# Mutating an antibody Fv against a HypC-family chaperone

The target is a HypC/HybG/HupF family hydrogenase formation chaperone from Gammaproteobacteria: MCLGVPAQIIAIADAEQQLVTVSLNGLKRDVNAACVWTETPETLLEQWVLVHVGFALAIVSEQEANETLELIQQMGCNDEIH

The starting Fv, numbered sequentially along each chain: VH: QVQLQESGPGLVKPSETLSLTCTVSGFTGPIPSDHWVRQAPGKGLEWLGVIWSNGNTNYNTPFTSRLTISVDTSKNQFSLKLSSVTAADTAVYYCARERATPLLHWGQGTLVTVSS VL: EIVLTQSPDFQSVTPKEKVTITCRASQSIKTFLHWYQQKPDQSPKLLIKHASILESGIPSRFSGSGSGTDFTLTINSLEAEDAATYYCQQNADDLVTFGQGTKLEIK

This is the structural model for those sequences.
């Protein structure tokens, strides 16, 4: 069983619907960022988030993202963002 | 501080394989992707391909049959092999690393001349 | 393949003038457009990311704008060290492409 997958926010896809584009290993997906949304959504750019079932659930540091990805690889979990 | 350095033969004969290695030093954080870009003398930048940390690759369309990019994580290296070279492949070859920002870290470039 | 077309190919400019370079994409790339500076015998250097965000350490006289298909790099008061070739680059799809470049020279 895997936790949320880290991915990096690379764009604000739709500010009205609170969608961001995230990237992991070249795969780009739009995800719902309501849980991490702010009044200045531009500050989300380049942030790392944990993604689960189409939602960005939490902002994590670069170190936390790296540690999580290493753990996912060791556990043999799916590292794709969906 | 992240540094990238290209290495390999500067002269390659036509029809042979061009082989380059990029050595990366310094901490780059999570999930880098590594690119090869070339520039023929007096010409613009031409993207060749990318490799992600999971080993996935993507190659520019004209190079799909001739190009192989690989990674050796134990040596912090990634490499380029371009087969069946011609004079048109004479260029400065750059390695570059993307992380949070597009192609932020670049090597110095190495000239490879394809000549008999 | 997404083609990026820069304009002009070449421009000779006077110091302290405002310089504008354009990049047009063959299809929408949203804001996945980035600008690089390359001086002779040097590697490219990232200036602007995501169409309009200035990379850390880049002088504030550089700015970028645009989205979709039409993008602009502006140098507000040209300095002598800005003589270089400038490239736009996109990574909106799985294939990276560069514009053909714009060479700036100082008069």
């Amino acid at each position: 069983m895997c936790l949320g997958v880290p991915a990096q926010i690379i764009a604000i896809a739709d500010a009205e619907q609170q969608l961001v584009t995230v990237s992991l290993n070249g795969l780009k997906r739009d995800v719902n960022a309501a849980c991490v949304w702010t009044e200045t959504p531009e500050t989300l750019l380049e942030q790392w988030v944990l993604v689960h079932v189409g939602f960005a659930l939490a902002i994590v540091s670069e170190q936390e993202a790296n540690e999580t990805l290493e753990l996912i690889q060791q556990m043999g979990c799916n590292d794709e963002i969906h | 501080q992240v540094q990238l350095q290209e290495s390999g033969p500067g002269l390659v004969k036509p029809s042979e394989t061009l082989s380059l290695t990029c050595t990366v030093s310094g901490f780059t954080g999570p999930i880098p992707s590594d690119h090869w870009v070339r520039q023929a003398p007096g010409k613009g930048l031409e993207w060749l391909g990318v490799i992600w940390s999971n080993g996935n690759t993507n190659y520019n369309t004209p190079f799909t049959s001739r190009l192989t990019i690989s990674v050796d994580t134990s040596k912090n290296q990634f490499s380029l092999k371009l087969s069946s070279v011609t004079a048109a492949d004479t260029a400065v070859y750059y390695c570059a690393r993307e992380r949070a920002t597009p192609l932020l870290h670049w090597g110095q470039g190495t000239l490879v001349t394809v000549s008999s | 393949e997404i083609v990026l077309t820069q304009s002009p190919d070449f421009q000779s400019v006077t110091p302290k003038e405002k310089v504008t370079i354009t990049c047009r994409a063959s299809q929408s790339i949203k804001t996945f457009l980035h600008w690089y500076q390359q001086k002779p015998d040097q590697s490219p250097k990232l200036l602007i990311k995501h169409a309009s965000i200035l990379e850390s350490g880049i002088p504030s006289r550089f700015s970028g704008s645009g989205s979709g298909t039409d993008f602009t790099l502006t140098i507000n008061s040209l300095e002598a060290e800005d003589a270089a070739t400038y490239y736009c680059q996109q990574n909106a799809d799985d294939l990276v492409t560069f514009g053909q470049g714009t060479k700036l020279e100082i008069k």

All structures and binding outcomes here are computed predictions, not measurements.

## Trial 1

Problem: Is arginine in place of VH Ala100 deleterious to predicted binding?

Solution: Yes, severely so. The CDR-H3 alanine rests against target Gln8. The arginine variant cannot be placed reliably, so crowding is only a possible explanation. The starting design remains the parent.

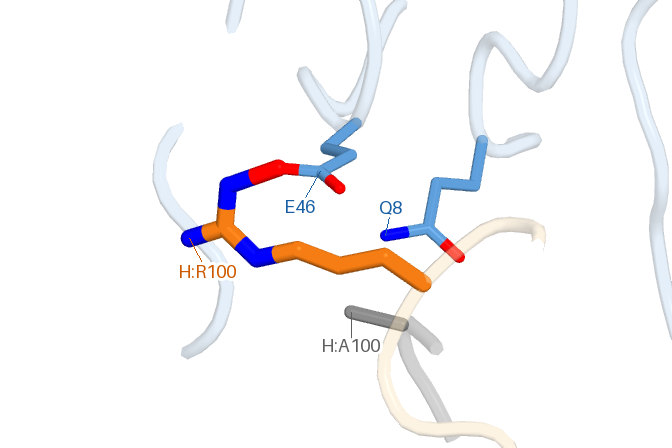
VH Ala100 (old side chain, gray) to arginine (new, orange), with target Gln8 and Glu46 (blue). Dashes in these pictures mark polar contacts in a single prediction; the description keeps to bonds found in a majority of the models.

## Trial 2

Problem: Describe predicted binding with valine in place of VH Pro30 and asparagine in place of VH Ala100.

Solution: It roughly matches the parent's, so neither is kept. In CDR-H1, valine retains proline's contact with target Glu62 but loses Trp48 and Asn66. Asparagine hydrogen-bonds to target Gln8 and touches Glu46, perhaps compensating.

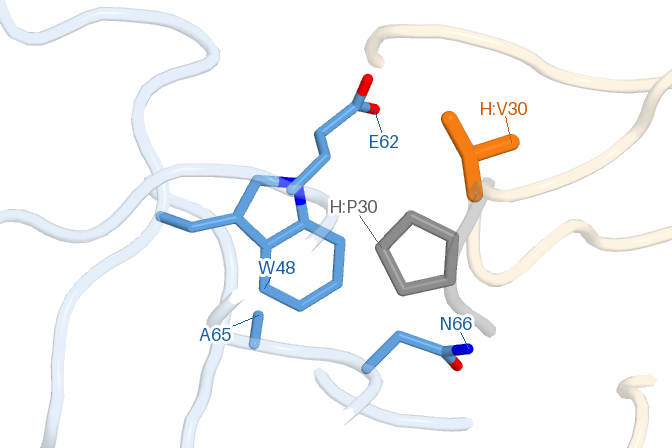
VH Pro30 to valine, with target Trp48, Glu62, Ala65 and Asn66.

## Trial 3

Problem: Judge tyrosine in place of VH Trp52: does predicted binding drop?

Solution: No, it climbs, and this becomes the parent. Either CDR-H2 ring lies against the target loop at Asn25 and Gly26. VH Ala100 now reaches target Glu46 and VH Thr101 reaches target Ile10, suggesting that the smaller ring lets CDR-H3 settle closer.

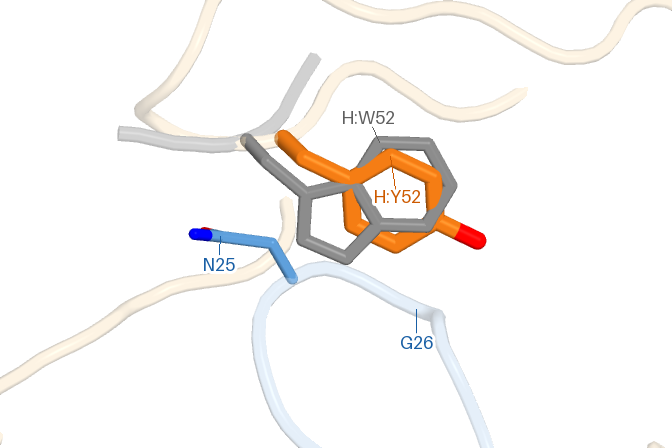
VH Trp52 to tyrosine, with target Asn25 and Gly26.

## Trial 4

Problem: True or false: leucine in place of VH Pro30, with tryptophan in place of VL Phe32, changes predicted binding very little.

Solution: True, and the parent stays. Leucine gives up target Trp48 but touches Gln63 and makes a backbone hydrogen bond to Glu62. In CDR-L1, tryptophan trades target Ala11 for Lys28.

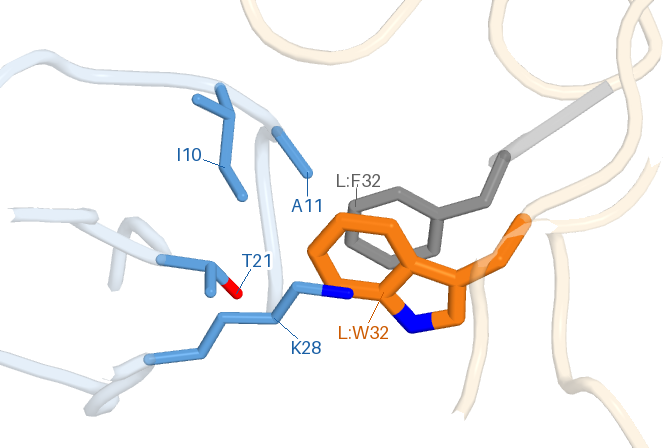
VL Phe32 to tryptophan, with target Ile10, Ala11, Thr21 and Lys28.

## Trial 5

Problem: If methionine in place of VL Lys49 were the only mutation, would predicted binding remain the same?

Solution: No, it would decrease, so lysine stays. This framework residue forms a salt bridge with target Glu46, which uncharged methionine cannot make. That may explain the loss, though the variant's structure is uncertain.

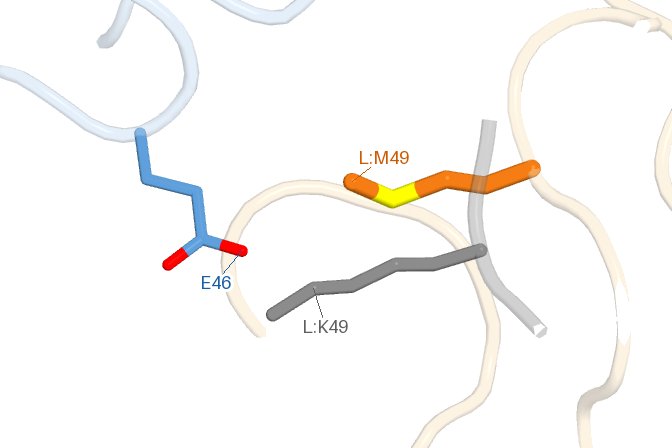
VL Lys49 to methionine, with target Glu46.

## Trial 6

Problem: Is alanine in place of VH Thr101, with tyrosine in place of VH Pro102, deleterious to predicted binding?

Solution: No; the pair is highly advantageous, and both CDR-H3 mutations carry forward. Alanine preserves the contact with target Ile10. Where proline has no steady partner, tyrosine leans on target Glu46 and hydrogen-bonds to it, and VL His50 also bonds to that glutamate. Donors suit a carboxylate, but neither mutation is tested alone.

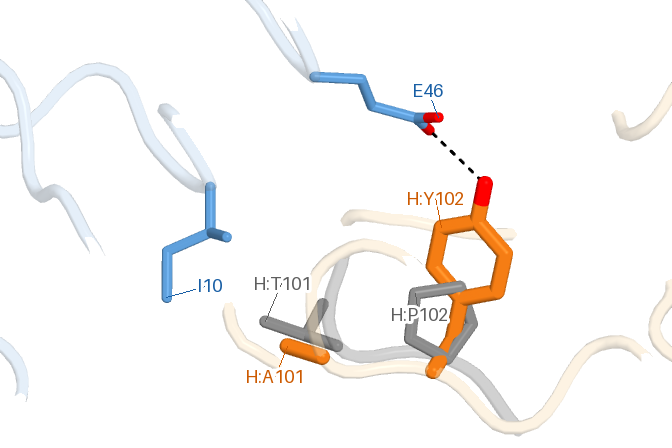
VH Thr101 to alanine and VH Pro102 to tyrosine, with target Ile10 and Glu46.

## Trial 7

Problem: Describe predicted binding with phenylalanine in place of VH Tyr52.

Solution: It is much like the parent's, and tyrosine stays. Both rings cover target Asn25 and Gly26, so the hydroxyl appears dispensable.

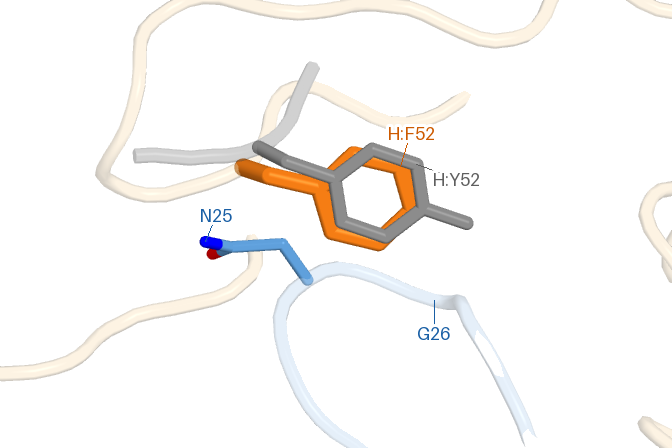
VH Tyr52 to phenylalanine, with target Asn25 and Gly26.

## Trial 8

Problem: Judge asparagine in place of VH Tyr52, with glutamine in place of VL Asn91: does predicted binding drop?

Solution: Yes, it drops, and both are discarded. The new asparagine hydrogen-bonds to the backbone of target Asn25 but loses Gly26. In CDR-L3, glutamine only grazes target Lys28, losing a backbone hydrogen bond. Either loss could be responsible.

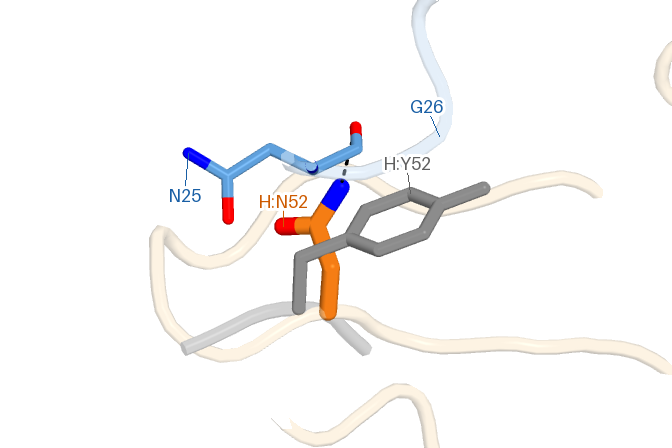
VH Tyr52 to asparagine, with target Asn25 and Gly26.

## Trial 9

Problem: True or false: isoleucine in place of VL Phe32 changes predicted binding very little.

Solution: False; it improves greatly, giving a new parent. Isoleucine keeps the hydrophobic contacts with target strand residues Ile10 and Ala11 but releases Thr21. VL Lys30 now hydrogen-bonds to that threonine and touches target Ala13, while VL His50 settles against target Glu46. The smaller side chain probably makes room for its neighbours.

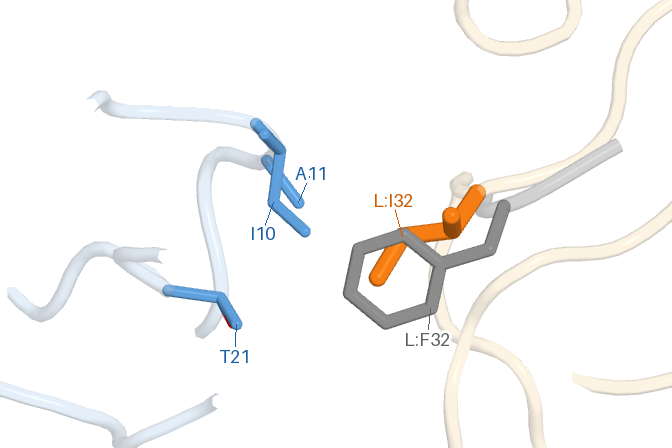
VL Phe32 to isoleucine, with target Ile10, Ala11 and Thr21.

## Trial 10

Problem: If serine in place of VL Asn91 were the only mutation, would predicted binding remain the same?

Solution: Yes, roughly, and the parent stands. Asparagine hydrogen-bonds to target Lys28, and serine maintains the link through a backbone bond.

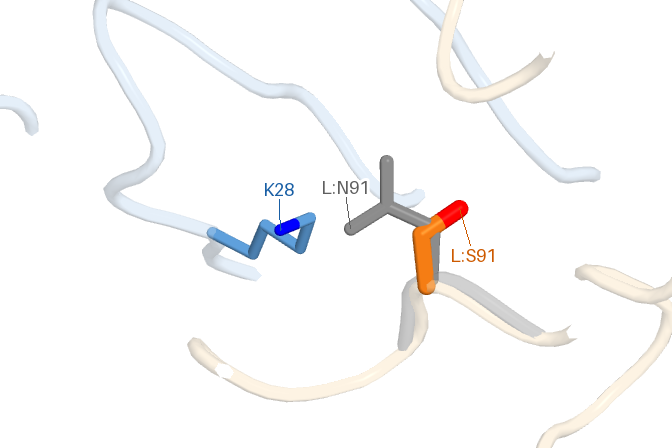
VL Asn91 to serine, with target Lys28.

## Trial 11

Problem: Is tryptophan in place of VH Tyr52, with leucine in place of VL Asp93, deleterious to predicted binding?

Solution: No, the pair is neutral and is not kept. Tryptophan still covers target Asn25 and Gly26, and leucine preserves CDR-L3's backbone bond to target Lys28. These contacts do not explain why tyrosine's earlier advantage fails to show.

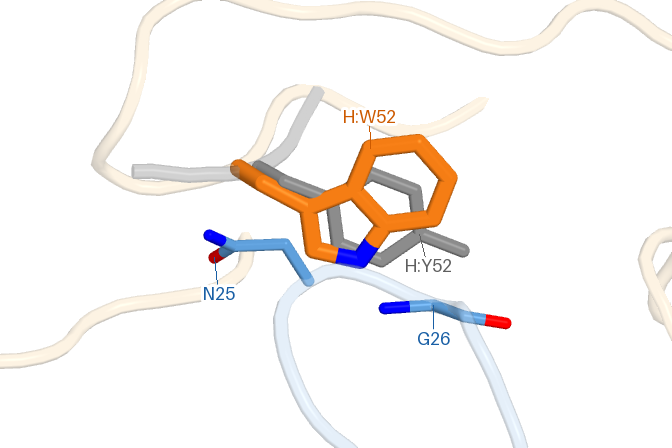
VH Tyr52 to tryptophan, with target Asn25 and Gly26.

## Trial 12

Problem: Describe predicted binding with aspartate in place of VH Gly29 and arginine in place of VL Lys30.

Solution: It is comparable to the parent's, so neither carries forward. Arginine reproduces lysine's contacts with target Ala13 and Thr21 and its salt bridge to target Asp30. Where glycine just brushes target Glu62, aspartate brings a like charge close, without evident net cost.

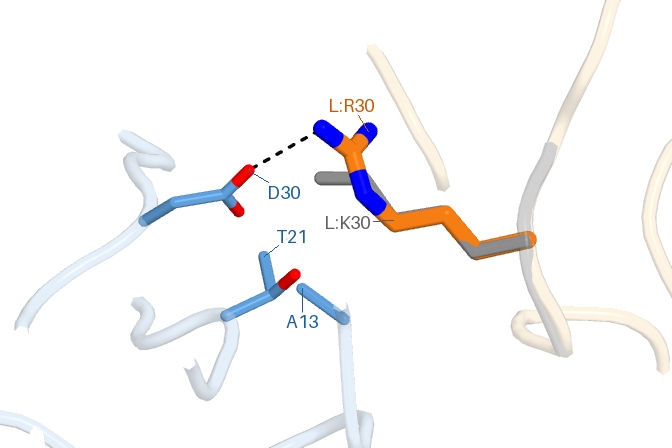
VL Lys30 to arginine, with target Ala13, Thr21 and Asp30.

## Trial 13

Problem: Judge histidine in place of VH Pro30: does predicted binding drop?

Solution: No, it holds steady, and proline stays. Histidine loses target Asn66 but hydrogen-bonds to target Glu62, and VH Ile31 adds a backbone bond there. Such bonds may merely replace bonds to water.

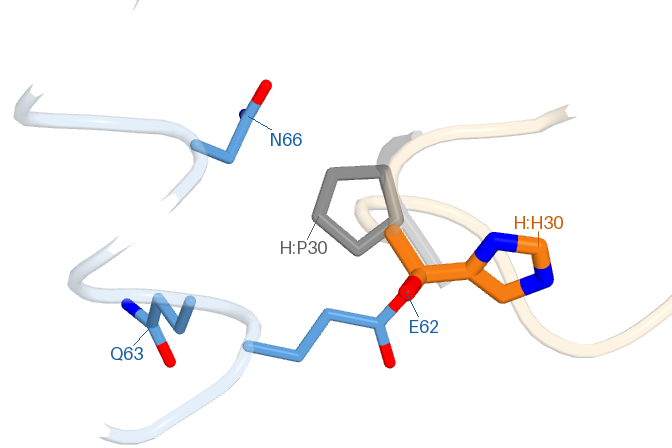
VH Pro30 to histidine, with target Glu62, Gln63 and Asn66.

## Trial 14

Problem: True or false: serine in place of VH Ile31 changes predicted binding very little.

Solution: True; the parent is unchanged. Isoleucine nestles against target Trp48, Glu62, Ala65 and Asn66. Serine instead hydrogen-bonds to target Asn25, while VH Ser53 loses its bond there. Why the lost packing costs so little is unclear.

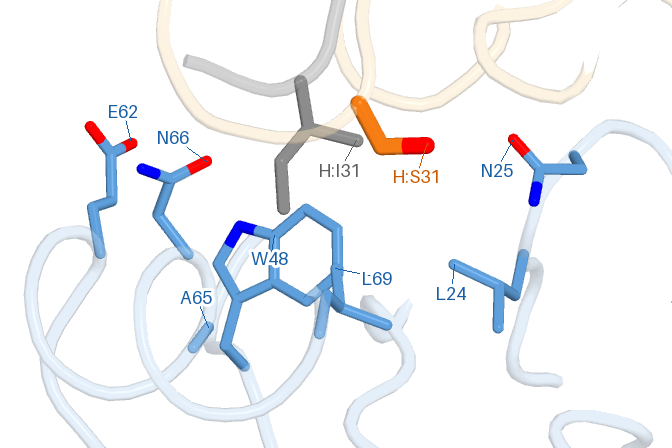
VH Ile31 to serine, with target residues including Asn25, Trp48, Glu62, Ala65 and Asn66.

## Trial 15

Problem: If asparagine in place of VH Arg99 were the only mutation, would predicted binding remain the same?

Solution: Yes, approximately, so arginine stays. Its salt bridge from CDR-H3 to target Glu62 gives way to hydrogen bonds with target Gln8 and Glu46, apparently an even exchange.

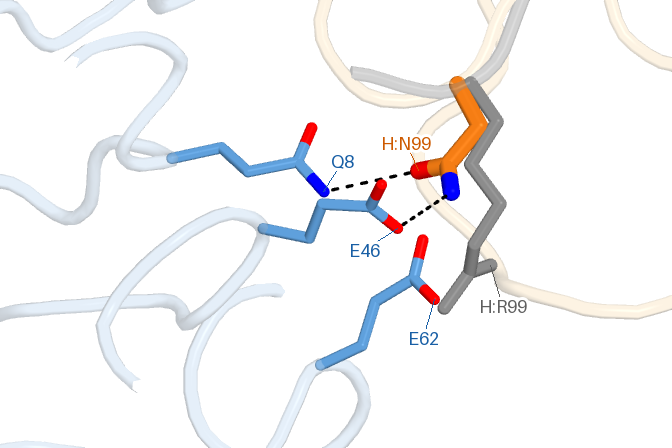
VH Arg99 to asparagine, with target Gln8, Glu46 and Glu62.

## Trial 16

Problem: Is tyrosine in place of VL Lys49 deleterious to predicted binding?

Solution: No, it is neutral, and lysine stays. Tyrosine loses the salt bridge and scarcely reaches target Glu46. Unlike in the methionine trial, VH Tyr102 and VL His50 now bond to that glutamate, perhaps making the charge less necessary.

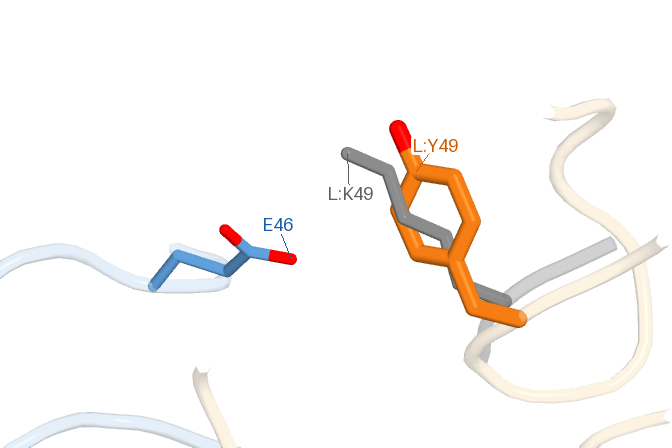
VL Lys49 to tyrosine, with target Glu46.

## Trial 17

Problem: Describe predicted binding with tryptophan in place of VL Ile32.

Solution: It is far weaker than the parent's, so isoleucine stays. Tryptophan keeps target Ile10 and Ala11 and adds Thr21 and Lys28. However, VL Lys30 loses target Ala13 and Thr21, and VL His50 loses target Leu45. Like phenylalanine, the ring seems to obstruct its neighbours.

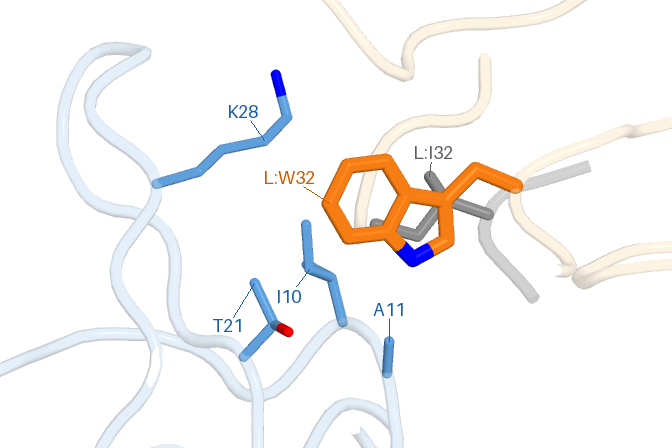
VL Ile32 to tryptophan, with target Ile10, Ala11, Thr21 and Lys28.

## What this target wants

The best design carries VH Tyr52, Ala101 and Tyr102 with VL Ile32, and is predicted to bind far better than the start: VH: QVQLQESGPGLVKPSETLSLTCTVSGFTGPIPSDHWVRQAPGKGLEWLGVIYSNGNTNYNTPFTSRLTISVDTSKNQFSLKLSSVTAADTAVYYCARERAAYLLHWGQGTLVTVSS VL: EIVLTQSPDFQSVTPKEKVTITCRASQSIKTILHWYQQKPDQSPKLLIKHASILESGIPSRFSGSGSGTDFTLTINSLEAEDAATYYCQQNADDLVTFGQGTKLEIK

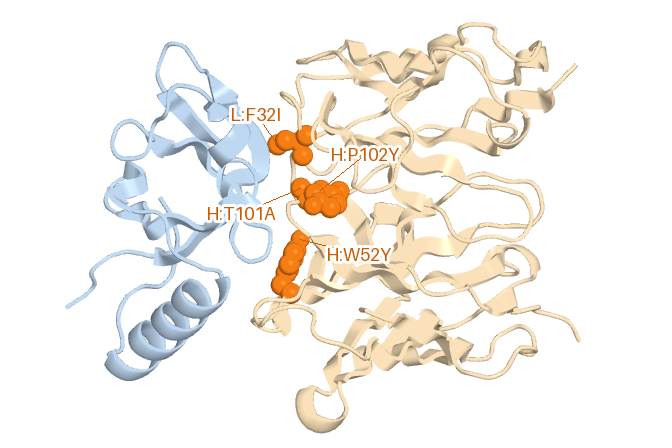
The final complex, with the target pale blue, the binder pale orange and side chains that differ from the start as orange spheres.

The predictions favor a compact hydrophobic side chain at VL 32 against target Ile10 and Ala11, leaving a positive residue at VL 30 room to reach target Thr21 and Asp30. They favor the VH Ala101 and Tyr102 pair, with the tyrosine joining VL His50 and Lys49 around target Glu46. They also favor an aromatic ring at VH 52, preferably tyrosine or phenylalanine, over target Asn25 and Gly26, and probably a short polar residue at VL 91 beside target Lys28.

VH 30, 31 and 99, near the target's helix, tolerate the substitutions tried without predicted gain. The predictions disfavor bulky rings at VL 32 and, in the parents tested, arginine at VH 100, methionine at VL 49, and VH Asn52 combined with VL Gln91.